# Editing a minibinder against glycine cleavage system protein H

The target was glycine cleavage system protein H from Niastella.

Target sequence: MSKSKFVKRDLYYTNDHEWIDYQGSVAYVGICEFKLKGIKQVHQMLFPEMLGVMKKGEVIATIHYEDYKISIHMPVDGKIVSINEALLPEGNNLLLTQPENNGWVALIVPSQPYERKGLLQPEQYRIFTKRKF

Starting binder: QEEAFERRLERLLEAAAAYPIPDDKEAKQRKKSFKRKAKNILKEYKSAKSEKEYKLAELMLKNEARAFVIAAQAYLEYKYEQAQ

Modelled complex:
Amino acid sequence: MSKSKFVKRDLYYTNDHEWIDYQGSVAYVGICEFKLKGIKQVHQMLFPEMLGVMKKGEVIATIHYEDYKISIHMPVDGKIVSINEALLPEGNNLLLTQPENNGWVALIVPSQPYERKGLLQPEQYRIFTKRKF
Amino acid sequence: QEEAFERRLERLLEAAAAYPIPDDKEAKQRKKSFKRKAKNILKEYKSAKSEKEYKLAELMLKNEARAFVIAAQAYLEYKYEQAQ
Repeated sequence: MSKSKFVKRDLYYTNDHEWIDYQGSVAYVGICEFKLKGIKQVHQMLFPEMLGVMKKGEVIATIHYEDYKISIHMPVDGKIVSINEALLPEGNNLLLTQPENNGWVALIVPSQPYERKGLLQPEQYRIFTKRKF
Repeated sequence: QEEAFERRLERLLEAAAAYPIPDDKEAKQRKKSFKRKAKNILKEYKSAKSEKEYKLAELMLKNEARAFVIAAQAYLEYKYEQAQ
């Protein structure tokens, strides 16, 4: 219905369906709806015991549902400075209902400001996941 | 009772928005983004019809306020290191 008209997003994507939204020297990181298709309920979100400085490709969170799991990876080298604790309560639907905005997973400080090498721009991601409209 | 929760959430927003920030473009934009996200969450709270929905909206707002403060602190730390 109503759009988030005044929040400018600066989005890039990984081939594993993580999104990163650059907000200056920090960035939000999450998982795209595409990766969550078919999931009816998330049993648990788990974060590694030690979060902090992470390399691109390291697991920063795991989504557990039924007998399966999906890993969310660090999109660029950086430091995790916060996680979205609203995702922690068992049985909440925030990740499934708002994965690409309020369901963000982590707040990071990239090691190289505005690092974007190897990431997909929105149009490239759309083509990568191409679907009918 | 719903009005009491709304006033509490609004005070939380005001407190977070009053957090000191540098007088520069990045800091001002981050504050604007926070205010907009907080308004959207407060709107969802006002539309909530169950205790579960109220609690979720409150938690989301608290987390956005925390994220704003942490990002502001990280930015100040970055600016300090650049000045060295």

All structures and binding outcomes here were predicted computationally, and none was measured.

## Helix 3 and the edge beside target Gln98

Met60→Glu in the binder weakened predicted binding. In the starting design, which served as the reference, this helix 3 methionine packed against the target's Leu94 and Asn102. The variant could not be placed reliably on the target, perhaps because a carboxylate is costly to bury beside a leucine.

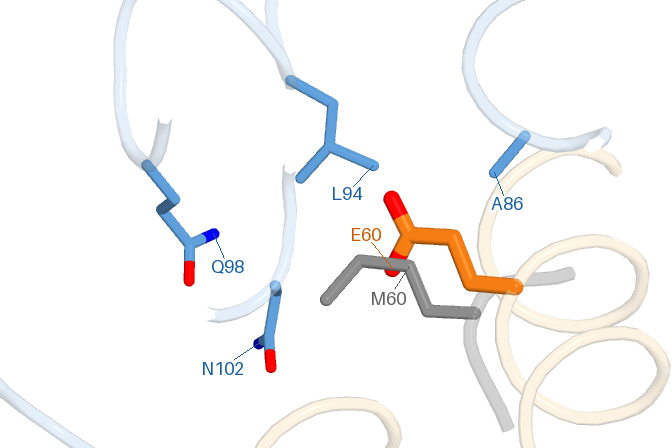
Met60→Glu, with the old side chain in gray, the new one in orange, and target Ala86, Leu94, Gln98 and Asn102 in blue. Here and below, any dashes link polar atoms that lie close in one sampled model; only those that persist from model to model count as bonds in the text.

The binder was modified through Glu44→Asp, and its predicted affinity fell. Glu44, on helix 2, had only grazed the target's Gln98, and the variant had no dependable pose. Aspartate keeps the charge but is shorter and less suited to a helix, either of which may have mattered.

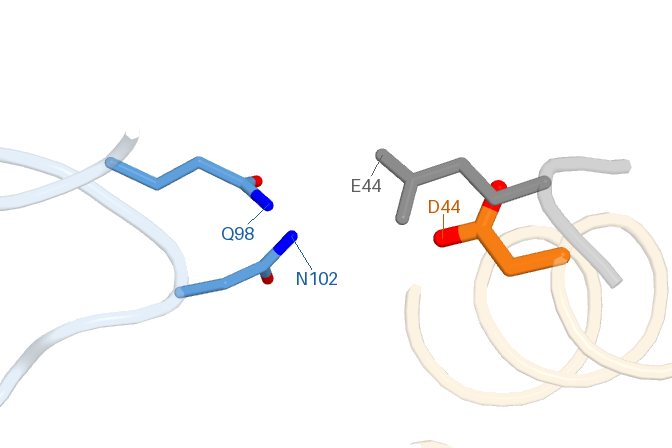
Glu44→Asp beside target Gln98 and Asn102.

The modelled grip of the Arg66→Pro variant loosened sharply. Arg66, on helix 3, had just brushed the target's Ser82, yet no clear binding mode remained. Proline lacks the backbone NH that a helix needs, so it probably disturbed the helix itself.

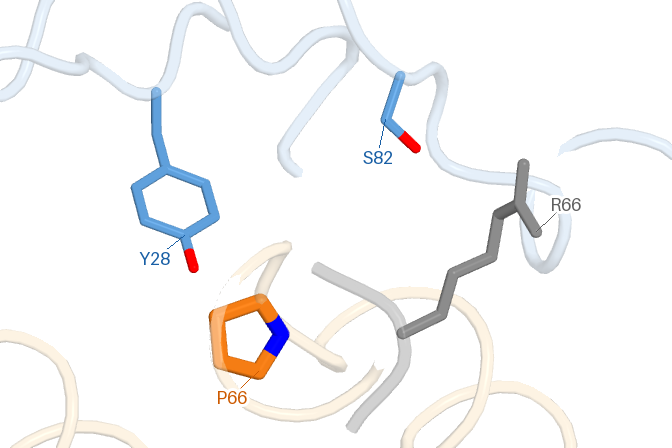
Arg66→Pro laid onto the reference pose, with target Tyr28 and Ser82.

Glu64→Pro: predicted binding deteriorated greatly versus the reference. Glu64 had hydrogen-bonded to the target's Trp104, and the variant's placement was uncertain. The edit removed that acceptor and probably distorted helix 3, effects that could not be separated.

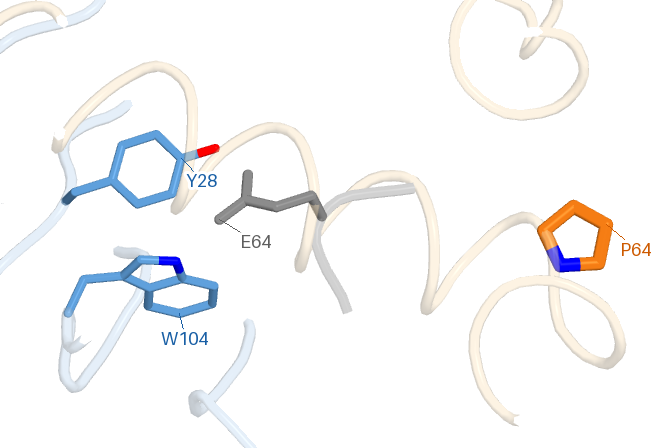
Glu64→Pro laid onto the reference pose, with target Tyr28 and Trp104.

Asn63→Ile greatly weakened computed binding. Asn63, on helix 3, had rested against the target's Glu85, and no trustworthy pose emerged without it. Isoleucine's branched, nonpolar side chain may have fitted poorly in these polar surroundings.

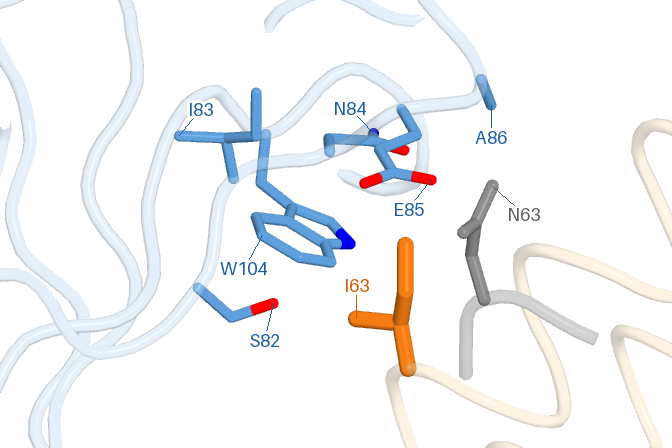
Asn63→Ile among target Asn84, Glu85, Ala86 and Trp104.

## The target's Gln23–Val26 loop and nearby strands

With Arg30→Glu, the binder's predicted affinity fell steeply. Arg30, on helix 2, had hydrogen-bonded to the backbone of the target's Gln23, whereas the variant found no convincing position. A negative charge may have been unwelcome here, one helical turn from the binder's own Glu26.

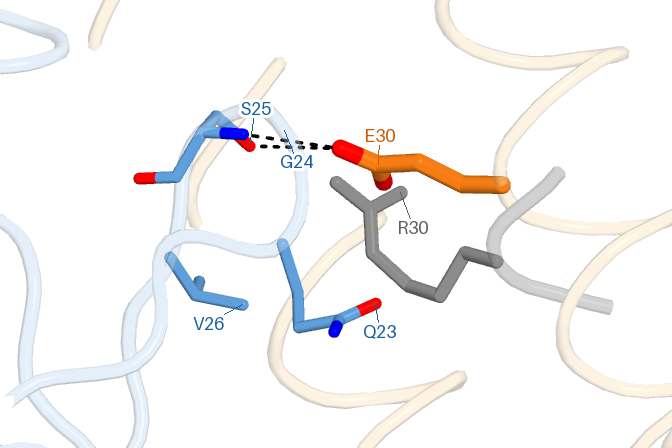
Arg30→Glu beside target Gln23, Gly24, Ser25 and Val26.

The Tyr78→Asp variant's modelled hold on the target loosened greatly. Tyr78, late in helix 3, had no consistent target contact in the reference, and the variant's pose was unresolved. The contacts did not explain this loss.

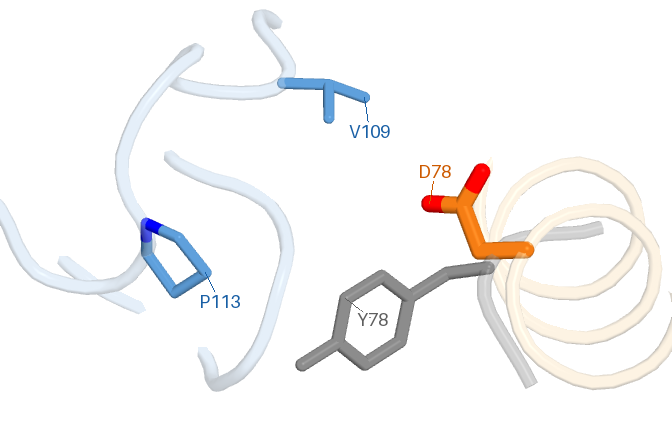
Tyr78→Asp laid onto the reference pose, with target Val109 and Pro113.

Arg66→Tyr: computed binding deteriorated against the reference. The light touch on the target's Ser82 gave way to an uncertain pose. Tyrosine fits a helix far more readily than proline, so this smaller loss suggested that the arginine side chain also mattered.

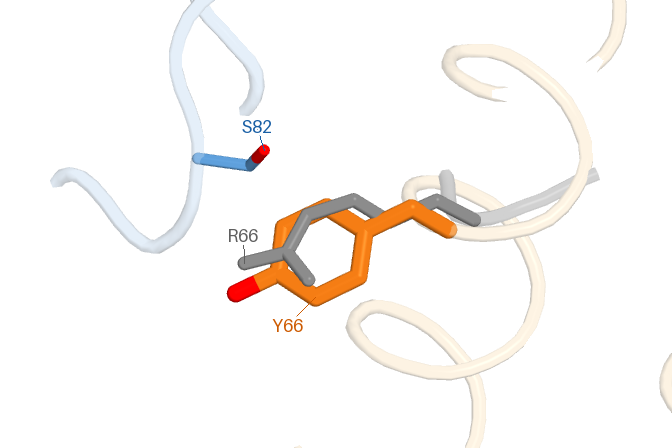
Arg66→Tyr beside target Ser82.

Ala67→Arg weakened predicted binding severely. The small helix 3 alanine had sat against the target's Trp104, and the variant could not be positioned with confidence. There was probably too little room for a long, charged side chain.

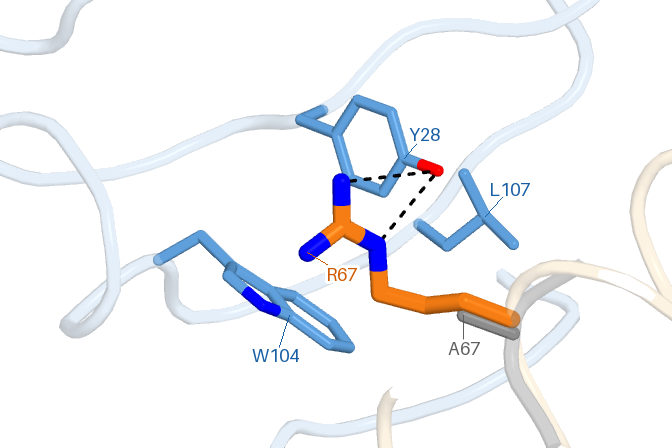
Ala67→Arg with target Tyr28, Trp104 and Leu107.

The binder was altered through Arg66→Glu, and its expected affinity fell. No reliable arrangement replaced the glancing contact with the target's Ser82. Proline, tyrosine and glutamate had all fared worse, consistent with a preference for arginine's reach and positive charge.

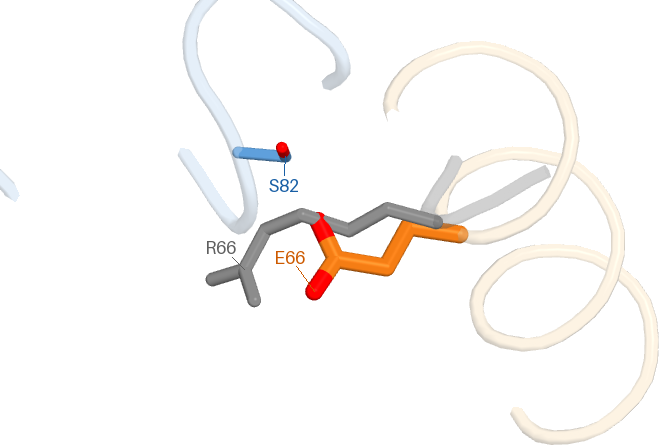
Arg66→Glu beside target Ser82.

The predicted grip of the Glu26→Arg variant loosened sharply. Glu26, on helix 2, had packed against the target's Gly24 and hydrogen-bonded to the backbone and side chain of target Ser25. The variant had no well-defined pose, suggesting that this loop accommodated a longer, positive side chain poorly.

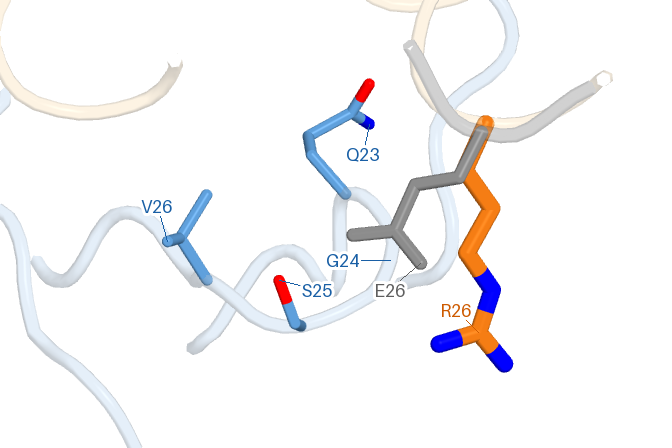
Glu26→Arg laid onto the reference pose, with target Gln23, Gly24, Ser25 and Val26.

Tyr75→Glu: predicted binding held about steady versus the reference. On helix 3, tyrosine had only skimmed the target's Ser25, while glutamate packed against it. Meanwhile, binder Glu26 lost its hydrogen bonds to that serine, and binder Arg30 lost its bond to the target's Gln23 backbone. The gain and losses may have cancelled, and the edit was not kept.

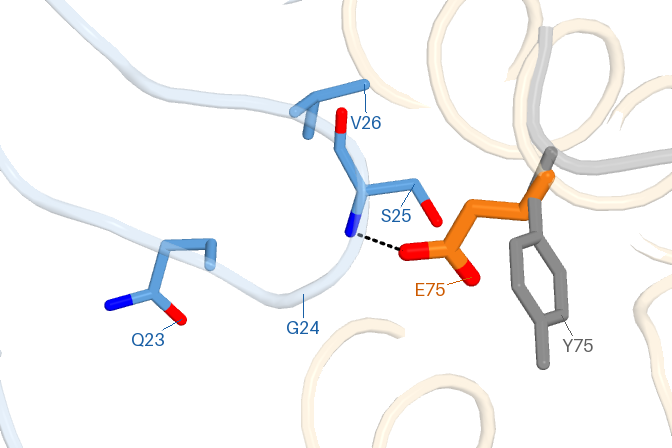
Tyr75→Glu beside target Gln23, Gly24, Ser25 and Val26.

## Around target Val7 and Tyr28

Lys37→Pro weakened modelled binding. Lys37 had leaned on the target's Val7, and the variant gave no credible pose. Proline removed the long side chain and probably strained helix 2 as well.

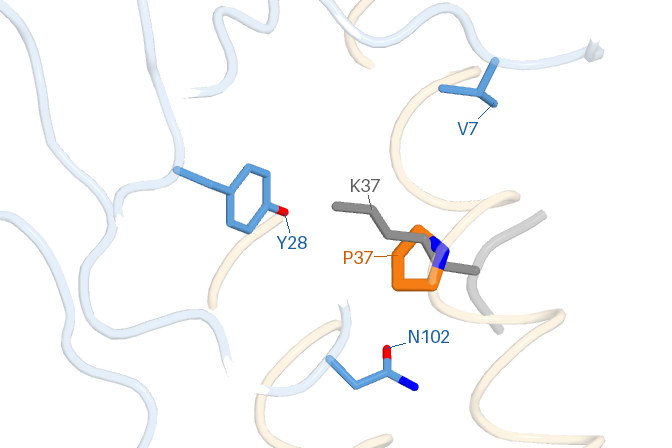
Lys37→Pro with target Val7, Tyr28 and Asn102.

With Ala71→Lys, the binder's computed affinity stayed about level. The helix 3 lysine kept alanine's contact with the target's Val26 and added packing and a hydrogen bond with target Tyr28. However, the pose shifted, and binder Glu26 lost its hold on target Gly24 and Ser25. The new contacts apparently just offset the old, and the starting design remained the reference.

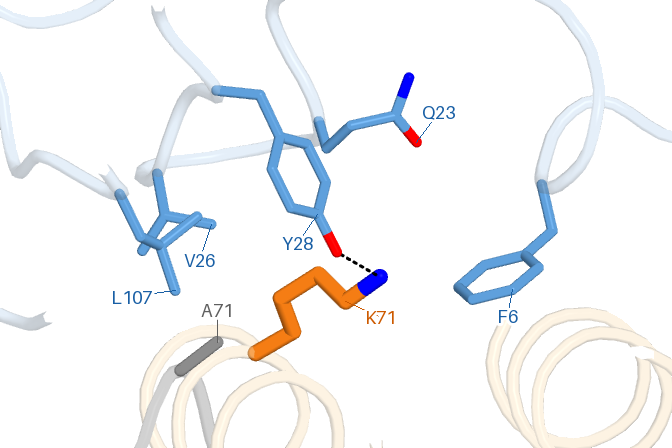
Ala71→Lys with target Val26, Tyr28 and Leu107.

## The contact face of helix 2

The modelled grip of the Glu44→Gln variant tightened greatly. Glutamine touched the target's Gln98 as lightly as glutamate had, and binder Arg36 stopped packing against target Phe6, so the contacts did not account for the gain. Glutamine keeps glutamate's length, drops its charge and can donate a hydrogen bond. Together with the aspartate result, this suggested that a neutral amide suited the site better than an acid. This variant became the reference.

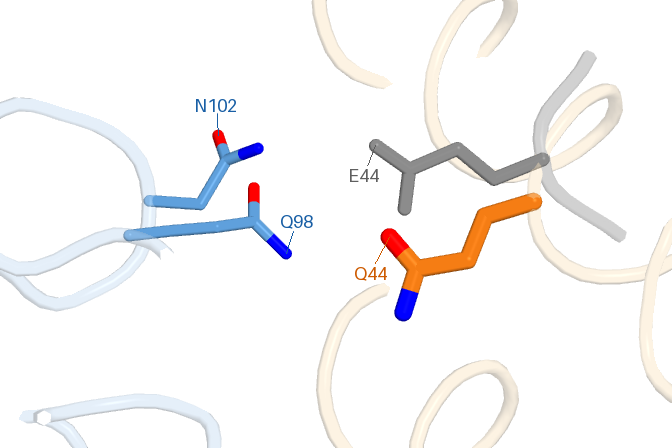
Glu44→Gln beside target Gln98 and Asn102.

Gln29→Arg: predicted binding was about unchanged from the new reference. Gln29 had made no persistent target contact, and arginine only brushed the target's Val7, Tyr22 and Gln23. Such marginal contacts were probably worth little, and the edit was dropped.

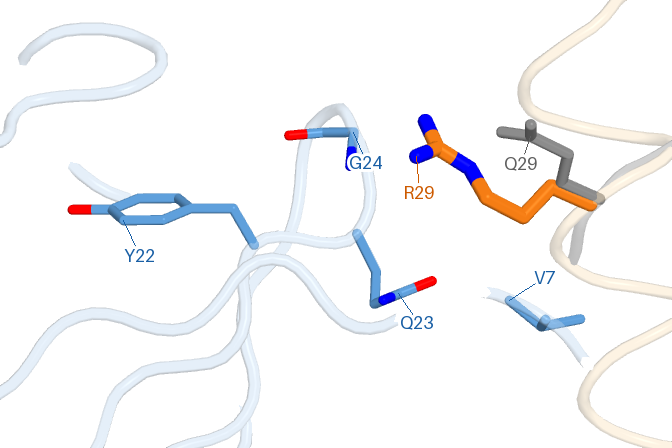
Gln29→Arg with target Val7, Tyr22, Gln23 and Gly24.

Arg30→Leu improved predicted binding. Leucine packed against the target's Gln23 in place of arginine's hydrogen bond to its backbone, and binder Gln29 gained packing and a hydrogen bond with the same residue. Elsewhere, binder Leu56 lost its packing against target Leu94, binder Ala71 lost target Val26, and binder Arg36 came close to the like-charged target Arg9. A snugger fit around target Gln23 seemingly outweighed these costs. The backbone bond was thus dispensable, which pointed to charge as the likelier trouble with glutamate here. The edit joined Glu44→Gln in the reference.

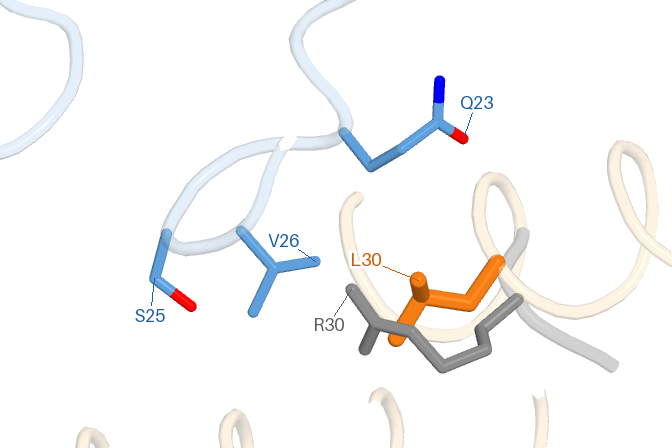
Arg30→Leu beside target Gln23, Ser25 and Val26.

The binder was modified through Lys37→Leu, and its predicted affinity fell steeply. In this reference, Lys37 packed against the target's Tyr28, Asn102 and Trp104, and its backbone hydrogen-bonded to that asparagine. Leucine merely grazed target Tyr28, Asn101 and Asn102. Binder Ser33 gained a hydrogen bond to target Gln23, but binder Gln29 lost its bond there and Leu30 its packing, while binder Arg66 lost its bond to target Ser82. As with proline, the shorter side chain probably could not replace lysine's reach, and the edit was not kept.

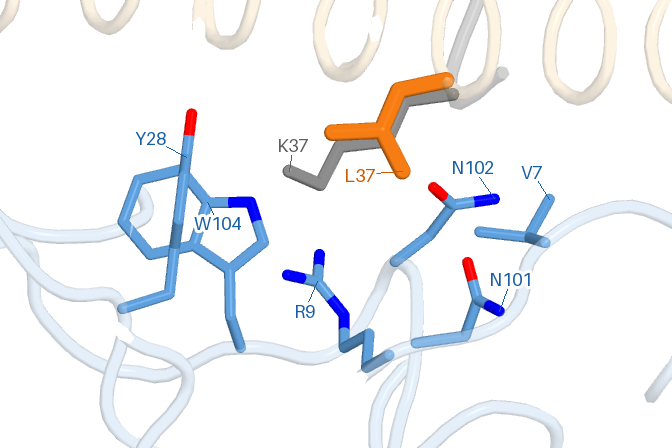
Lys37→Leu with target Tyr28, Asn101, Asn102 and Trp104.

## The whole interface

The best design carried Glu44→Gln + Arg30→Leu. It was predicted to bind far better than the starting design, with a confidently modelled interface.

Final binder: QEEAFERRLERLLEAAAAYPIPDDKEAKQLKKSFKRKAKNILKQYKSAKSEKEYKLAELMLKNEARAFVIAAQAYLEYKYEQAQ

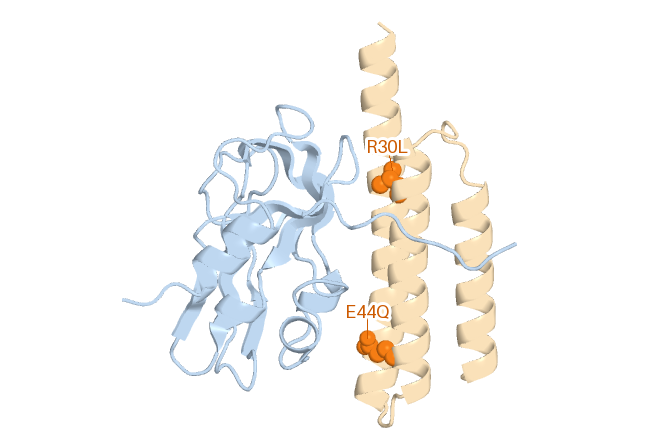
The final complex, with the target in pale blue, the binder in pale orange, and the side chains from Glu44→Gln + Arg30→Leu as orange spheres.

On helix 3, the predictions favored a nonpolar Met60 against target Ala86, Leu94 and Asn102, and a small Ala67 and hydrogen-bonding Glu64 against target Trp104. They also favored a polar Asn63 beside target Asn84 and Glu85, and a long, positive Arg66, which in the final model hydrogen-bonded to target Ser82 and the Ile83 backbone and formed a salt bridge with target Glu85. Binder Tyr78, finally resting on target Ser25 and Pro113, was worth keeping too. Binder Leu59 and Ile70 supplied further packing but were never varied.

On helix 2, the predictions favored Glu26 at target Ser25, a nonpolar Leu30 against target Gln23, a long Lys37 across target Tyr28, Asn102 and Trp104, and a neutral Gln44, which hydrogen-bonded to target Gln98 in the final model.

They disfavored proline in either contact helix, acids at binder positions 30, 44, 60, 66 and 78, arginine at 26 or 67, and hydrophobic replacements for Lys37, Asn63 or Arg66. Extra contacts from Arg29, Lys71 or Glu75 in the binder brought no clear predicted benefit, being either marginal or accompanied by losses elsewhere.